Designing a minibinder for a RusA endodeoxyribonuclease

A tyrosine on one strand of this target offers a binder both an aromatic ring to lean on and a stretch of backbone for hydrogen bonding. Beside it runs a helix rich in charged and aromatic side chains. The target is a RusA family crossover junction endodeoxyribonuclease from Paenibacillus, and the binder is a helical protein of 86 residues.

Target sequence: MIKFTVYGEPVAQGRPRASTATGFVKMYDPAKSRHYKDYVRLASREYAPSQPLQGALGLEVIAYRPLTSVIRKSPKKAAAAERGEILPLTSPDADNYLKGITDALKGVMWNDDNQVVDAIVKKRYSAKPRIEISIWEVSA

Starting binder: EEEEEEEEEERLERLESIAMRFARIAQRIAMEAAEIDDETIEMLLAMGEAYSRLEKTKDPKALVKAARKFNLKEFKELLKELEELQ

Co-folded model of the target and the binder:
């Protein structure tokens, strides 16, 4: 089992979307997503096996987003958020975090994304924003 | 020509090693903090951007700039090593 943490605000895989902020259509923010994936890949290398894992794999990703200002200002809400009692119901979607991390770990932990047969993703709040990653071999 | 390729490969290996050491320091700083404040979030984002540019261009300038901007004691020795590769 490989288990590690990458601290920092999680950045989900970008997807095209319209922007109304300036009256132009902004399809996605590719640089931020790419920079984050490159950093996760770098940080993951010290946990990588000497050879990429073979066979069927499980993956769990927990994306801990920064507390909102409302939550941060209330010690009661901050503690509840840390316990998972206040949950993020806003974008980005959980599956976009999973997609980004899967892309980042390809070539480091495994060579083929098809090897990931069990996938779990969670999104949470925390005063310590981070991604927690767990990888295990799936017995046939 | 073979000597130049071997020398460049060694340089790139040193750059990658230094980048990993910067990342480890930044991650340790974040791990040891009781809470991660906006300044630390900005540092981690800037290191990621700088590393991404280093990986693409093989030029350490972005990493040097990011490391200098945050002016951390923990970065001083690595900055000296990185500047030797410019």
């Amino acid at each position: 089992m490989i288990k590690f943490t990458v601290y920092g605000e999680p950045v989900a895989q970008g997807r095209p979307r319209a922007s109304t902020a300036t009256g132009f259509v902004k399809m996605y923010d590719p640089a931020k997503s790419r920079h984050y994936k490159d950093y996760v890949r770098l940080a993951s290398r010290e946990y990588a096996p000497s050879q990429p894992l073979q066979g069927a794999l499980g993956l769990e990703v927990i994306a801990y987003r920064p507390l909102t200002s409302v939550i941060r200002k209330s010690p009661k809400k901050a503690a509840a958020a840390e316990r998972g009692e206040i949950l993020p119901l806003t974008s980005p979607d959980a599956d976009n975090y999973l997609k980004g991390i899967t892309d980042a770990l390809k070539g480091v932990m495994w060579n083929d994304d098809n090897q990931v047969v069990d996938a779990i993703v969670k999104k949470r709040y925390s005063a310590k924003p981070r991604i927690e990653i767990s990888i295990w071999e799936v017995s046939a | 020509e073979e000597e130049e390729e071997e020398e460049e490969e060694e340089r790139l290996e040193r750059l990658e090693s230094i980048a990993m050491r910067f990342a480890r320091i930044a991650q340790r700083i974040a791990m040891e903090a009781a809470e991660i404040d906006d300044e630390t979030i900005e540092m981690l984002l800037a290191m990621g951007e700088a590393y991404s540019r280093l990986e693409k261009t093989k030029d350490p300038k972005a990493l040097v700039k990011a490391a200098r901007k945050f002016n951390l004691k923990e970065f001083k020795e690595l900055l000296k090593e990185l500047e030797e590769l410019q």

All structures here are computed, and every verdict on binding is a prediction from scoring a modeled interface, not a measurement. Each design is compared with the working design, the best so far, which at first is the starting binder. Residues belong to the binder unless assigned to the target.

1. What happens with A30->L in helix 1 and E49->M and E55->L in helix 2? The set is expected to hurt badly, and it yields no reliable pose. A30 lies against target Y7 while its backbone bonds to target K128, so leucine may be too bulky there. The changes beside target H35 and D38 could also contribute.

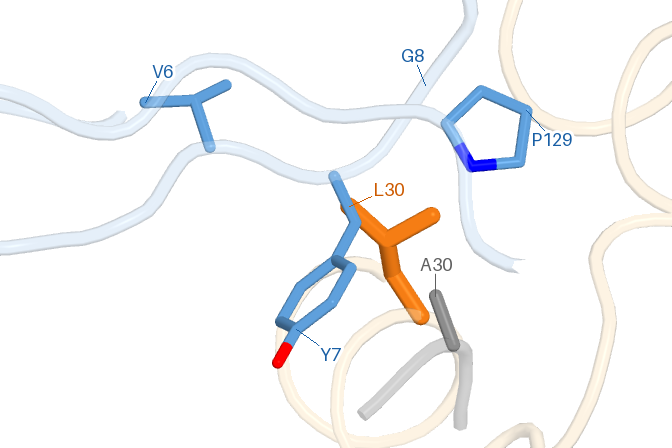
A30->L, laid onto the earlier pose near target V6, Y7, G8 and P129, with the old side chain gray, the new one orange and target residues blue. In every panel, a dashed line is a polar contact in that particular model; some don't hold up in repeat predictions, and the text doesn't count them.

2. How does the binder fare with E16->R and M31->Y in helix 1, E35->D in the loop and L44->K in helix 2? It scores about the same, so the working design stays. R16 faces target R45 with a like charge where there was a salt bridge. Y31 keeps contact with target Y7, D35 leaves target A127, and K44 moves from target Y7 and G8 to Y39. These changes may be minor or may offset each other.

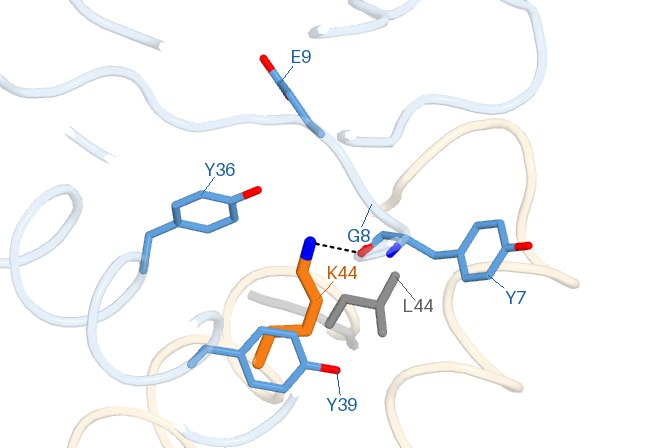
L44->K with target Y7, G8, E9, Y36 and Y39.

3. What do M20->L in helix 1 and E49->W in helix 2 do? The pair is inferior by the score. M20 spans target L42 and R45, whereas the shorter leucine reaches only L42. W49 rests on target H35 as glutamate did, so the lost reach is a plausible cause, though unproven.

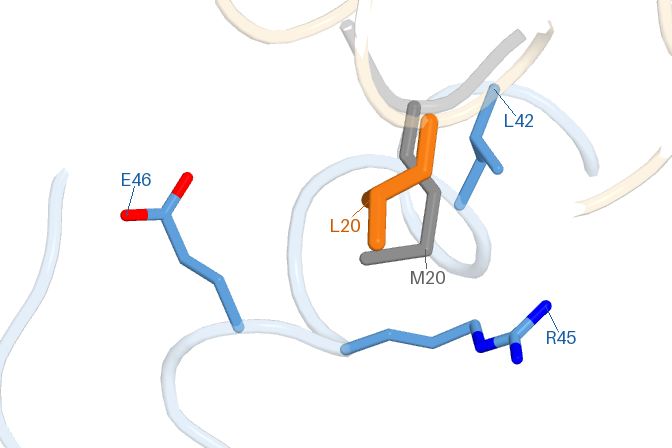
M20->L with target L42, R45 and E46.

4. What follows from A19->E and M20->F in helix 1, with S52->D in helix 2? The score falls steeply, and the complex cannot be modeled with confidence. S52 hydrogen-bonds to target D38, so aspartate there would probably bring two negative charges together. The other mutations put a charge and a rigid ring near target L42.

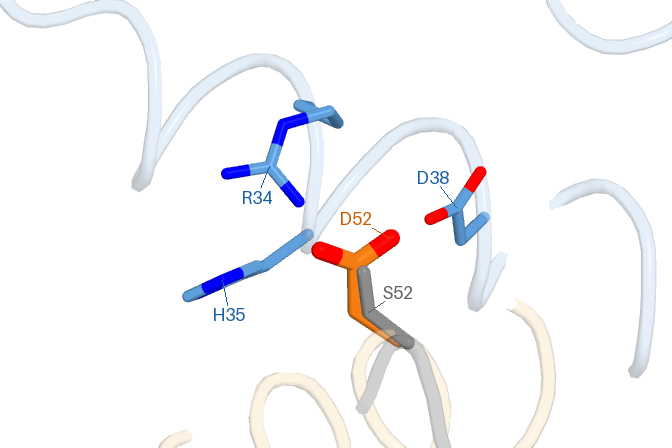
S52->D, laid onto the earlier pose near target R34, H35 and D38.

5. Suppose M20->E and E49->H in the helices join A34->E and I36->V in the loop? This design is expected to hurt greatly, with no dependable pose to inspect. Glutamate replaces a nonpolar contact with target L42, and valine shortens a side chain that rests on target Y7, K128 and P129. Either could matter, as could the changes near target H35 and K128.

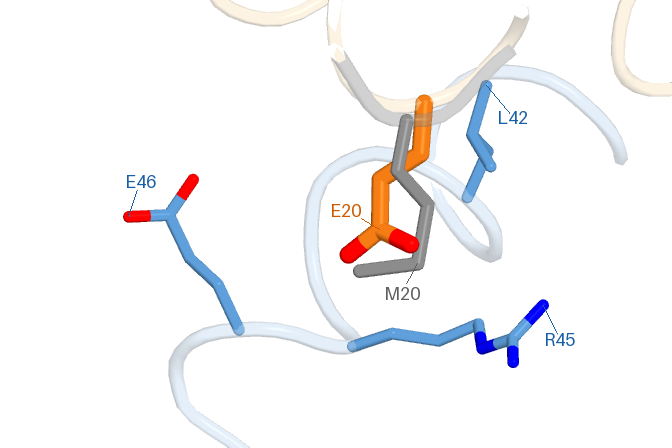
M20->E, laid onto the earlier pose near target L42, R45 and E46.

6. What about M31->I in helix 1, with Y51->W and E55->N in helix 2? Together they are expected to hurt. I31 keeps its contacts with target Y7 and K128. W51 stays on target D38 and L42 and adds a hydrogen bond to the D38 backbone, while N55 removes a like charge near that aspartate. Although L44 slips off target Y7, the contacts do not clearly explain the result.

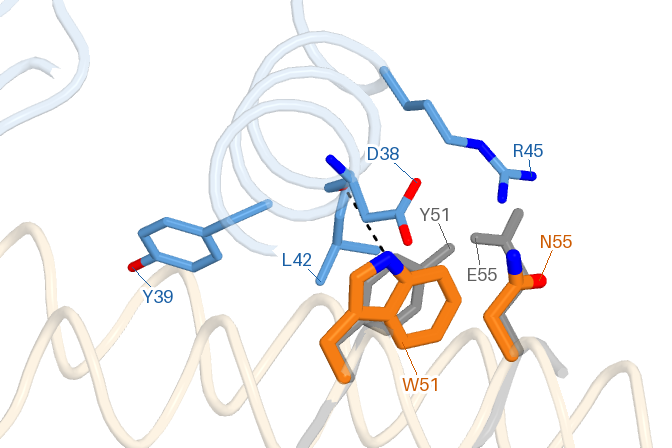
Y51->W and E55->N with target D38, Y39, L42 and R45.

7. Where do R24->E and A30->T in helix 1, plus I36->V in the loop, leave the binder? It is far inferior by the score, and its placement is uncertain. E24 cannot keep the salt bridge to target E46, but the cause may well lie around target Y7, where one neighboring side chain grows and another shrinks.

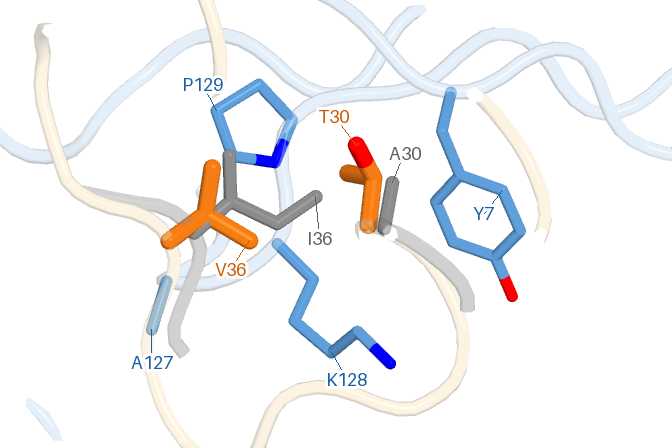
I36->V and A30->T, laid onto the earlier pose near target Y7, A127, K128 and P129.

8. What is the effect of E16->D and Q27->M in helix 1, with E49->N in helix 2? A large loss is predicted, and no convincing pose emerges. The amide of Q27 hydrogen-bonds to the backbone of target Y7 and to target Y39, which methionine cannot reproduce. That seems the likeliest cause, although the residues facing target R45 and H35 also get shorter.

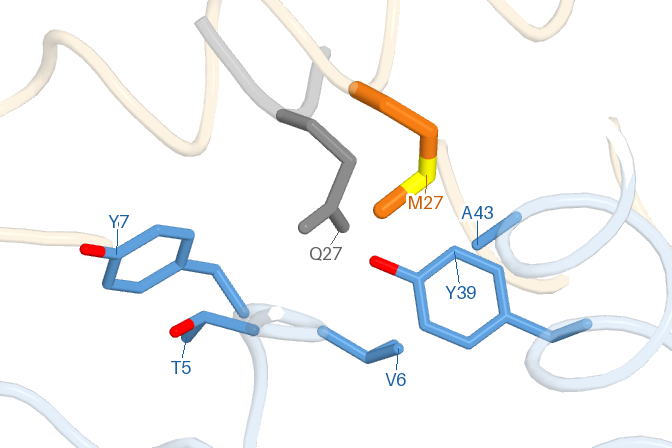
Q27->M with target T5, V6, Y7, Y39 and A43.

9. How do A34->I and I36->V in the loop combine with L45->Y in helix 2? They are expected to hurt severely. The pose shifts as Y45 settles against target H35, Y36 and Y39, while I34 only grazes target K128. V36 loses steady contact, and Q27 no longer packs against target V6 and Y7. The new ring may be pulling the binder off the strand, or valine may be too short to hold it there.

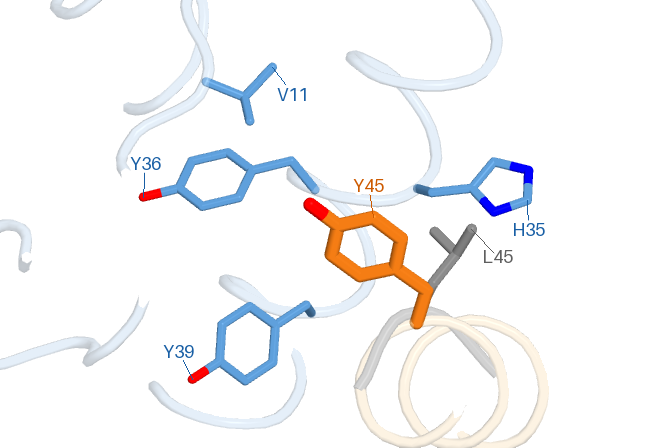
L45->Y with target V11, H35, Y36 and Y39, the old binder laid onto the new pose.

10. What comes of A33->D in the loop and Y51->M in helix 2? The result is much inferior by the score and has no trustworthy pose. Methionine removes the ring lying across target D38 and L42, and aspartate might disturb the loop where its backbone bonds to target K128.

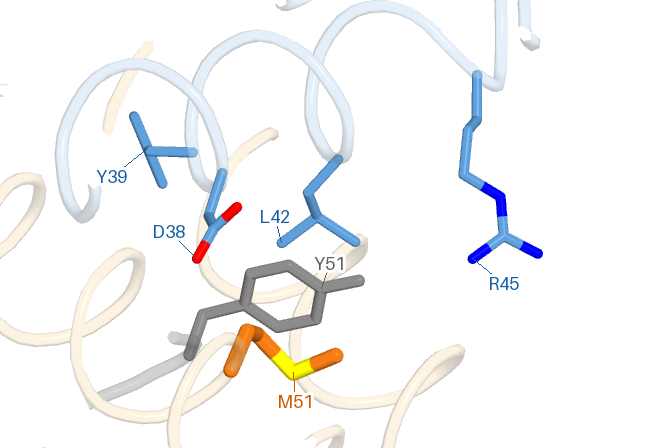
Y51->M, laid onto the earlier pose near target D38, Y39, L42 and R45.

11. What happens with A34->G in the loop and L44->M in helix 2? The pair is expected to help and becomes the working design. Flexible M44 touches both target Y7 and Y39, while G34, like the alanine, only brushes target K128. Q27 adds packing against target Y39, and L45 against target H35 and Y36. This aromatic contact may outweigh the backbone bonds lost at A30 and I36.

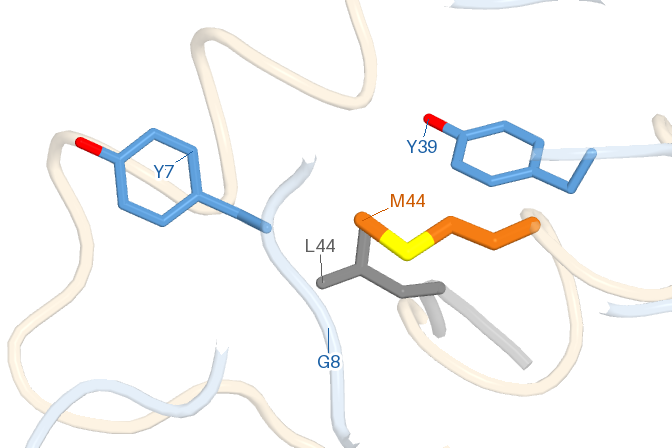
L44->M with target Y7, G8 and Y39.

12. How does the binder respond to A26->L and M31->A in helix 1, with S52->R in helix 2? It is superior by the score, and all three mutations are carried forward. R52 replaces a hydrogen bond to target D38 with a salt bridge, a likely gain despite the like charge of target R34 nearby. A31 keeps methionine's contacts with target Y7 and K128, and L26 hardly reaches target Y39. A30 also regains its backbone bond to target K128.

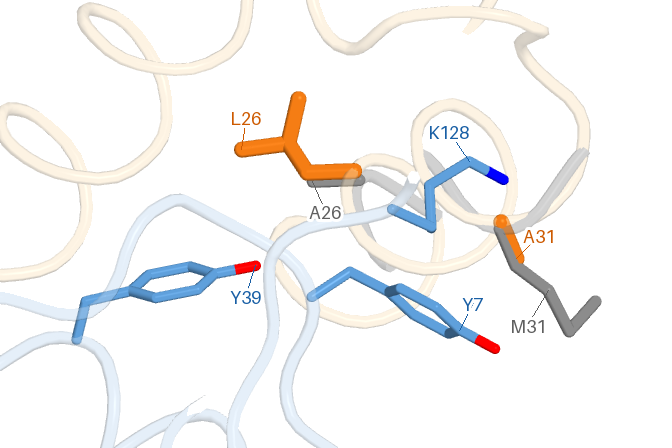
M31->A and A26->L with target Y7, Y39 and K128.

13. What do E16->Y and M20->V in helix 1 do alongside A33->W in the loop? They are expected to hurt. Y16 trades the salt bridge with target R45 for packing, and V20 keeps R45 but loses target E46. A30 and W33 both lose backbone bonds to target K128, and I36 draws away from it, suggesting that tryptophan unsettles the loop.

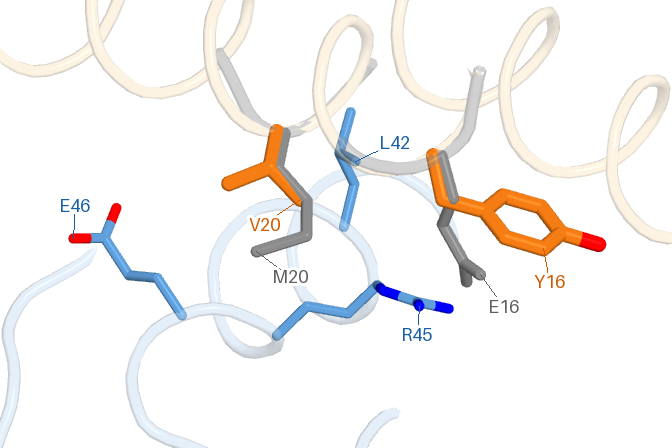
M20->V and E16->Y with target L42, R45 and E46.

14. What about M44->L and R52->D, both in helix 2? This design is inferior by the score. Leucine now touches only target Y39, giving up Y7 and G8. Aspartate turns the salt bridge with target D38 into a meeting of like charges. Both are credible causes.

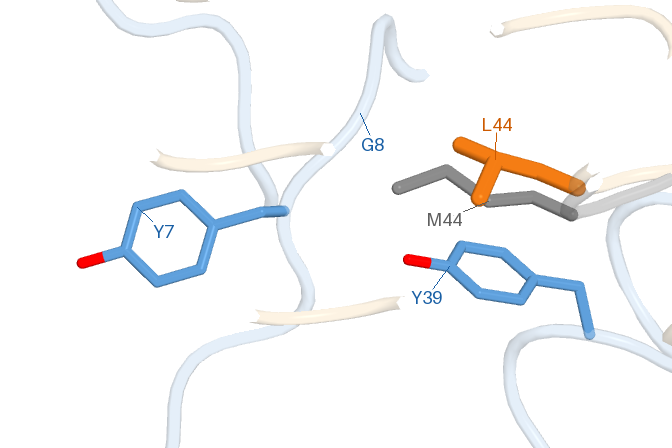
M44->L with target Y7, G8 and Y39.

15. How do M44->A, Y51->W and R52->K work out in helix 2? The score drops sharply. A44 loses target Y7 and G8. W51 lacks the packing on target R41 and the hydrogen bond to target R45 that Y51 has in the working design. K52 touches target D38 without forming a salt bridge, so a positive charge alone may not suffice.

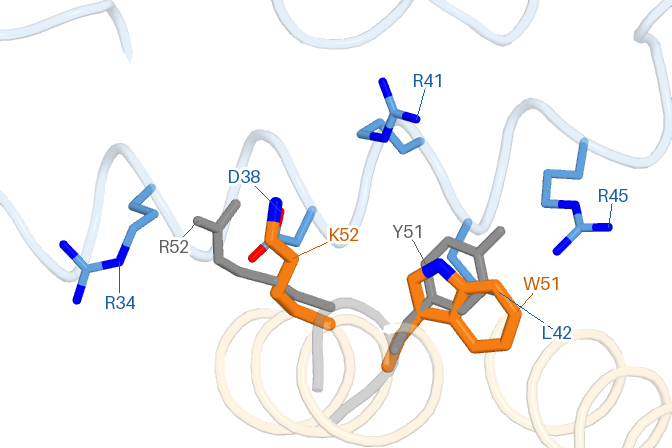
Y51->W and R52->K with target R34, D38, R41, L42 and R45.

16. What follows from the charge reversals E16->R and R24->E in helix 1? Little change is predicted, and the working design stands. R16 gives up the salt bridge to target R45. R24, which only grazes target E46 in the working design, becomes a like charge against it. Neither charge pairing appears essential.

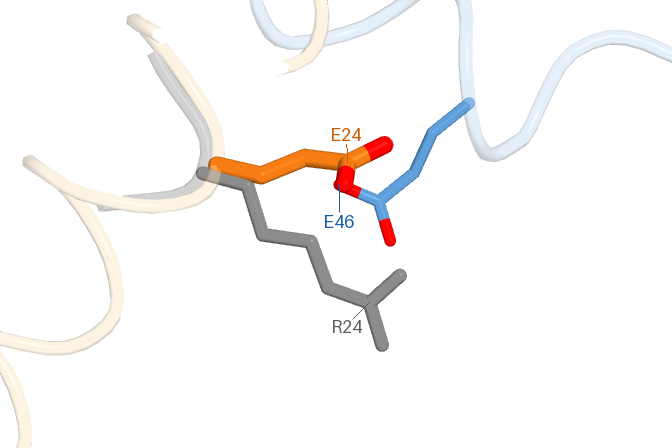
R24->E with target E46.

17. What is the effect of L15->I, E16->L and F22->M in helix 1, with E49->K in helix 2? The set is expected to help, and all four mutations are kept. L16 packs against target R45 in place of the salt bridge, and K49 rests on target H35 as glutamate did. Positions 15 and 22 make no lasting target contact before or after. The contacts do not single out a reason for the gain.

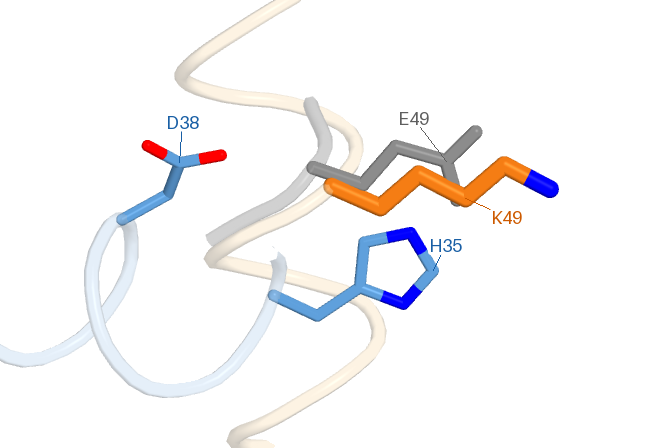
E49->K with target H35 and D38.

Design 17 is the best overall. It combines the mutations of designs 11, 12 and 17, has a confidently modeled interface and is far superior to the start by the score.

Final binder: EEEEEEEEEERLERILSIAMRMARILQRIAAEAGEIDDETIEMMLAMGKAYRRLEKTKDPKALVKAARKFNLKEFKELLKELEELQ

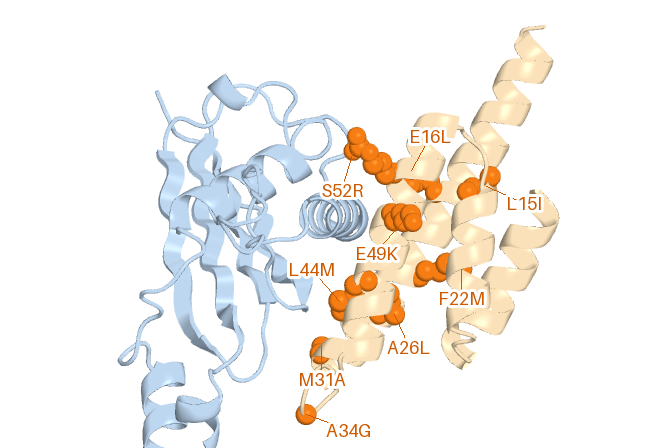
The final complex, with the target pale blue, the binder pale orange and the side chains that differ from the start as orange spheres.

What does this target want from a binder? No mutation is tested alone, so each preference is an inference. Around target Y7 and Y39, the predictions favor a hydrogen-bonding glutamine at binder position 27, a flexible methionine at 44 and isoleucine at 36. They also favor small residues at 30, 31 and 33, whose backbones bond to target K128.

Along the target helix, they favor methionine at 20 against target R45 and E46, leucine at 45 against target H35 and Y36, tyrosine at 51 across target R41, L42 and R45, and arginine at 52 paired with target D38. Leucine at 16 and lysine at 49 fit as well, and the salt bridges at 16 and 24 look optional.

The predictions argue against larger side chains at 30 and 33, valine at 36, aspartate at 52, and replacing M20, Q27 or Y51.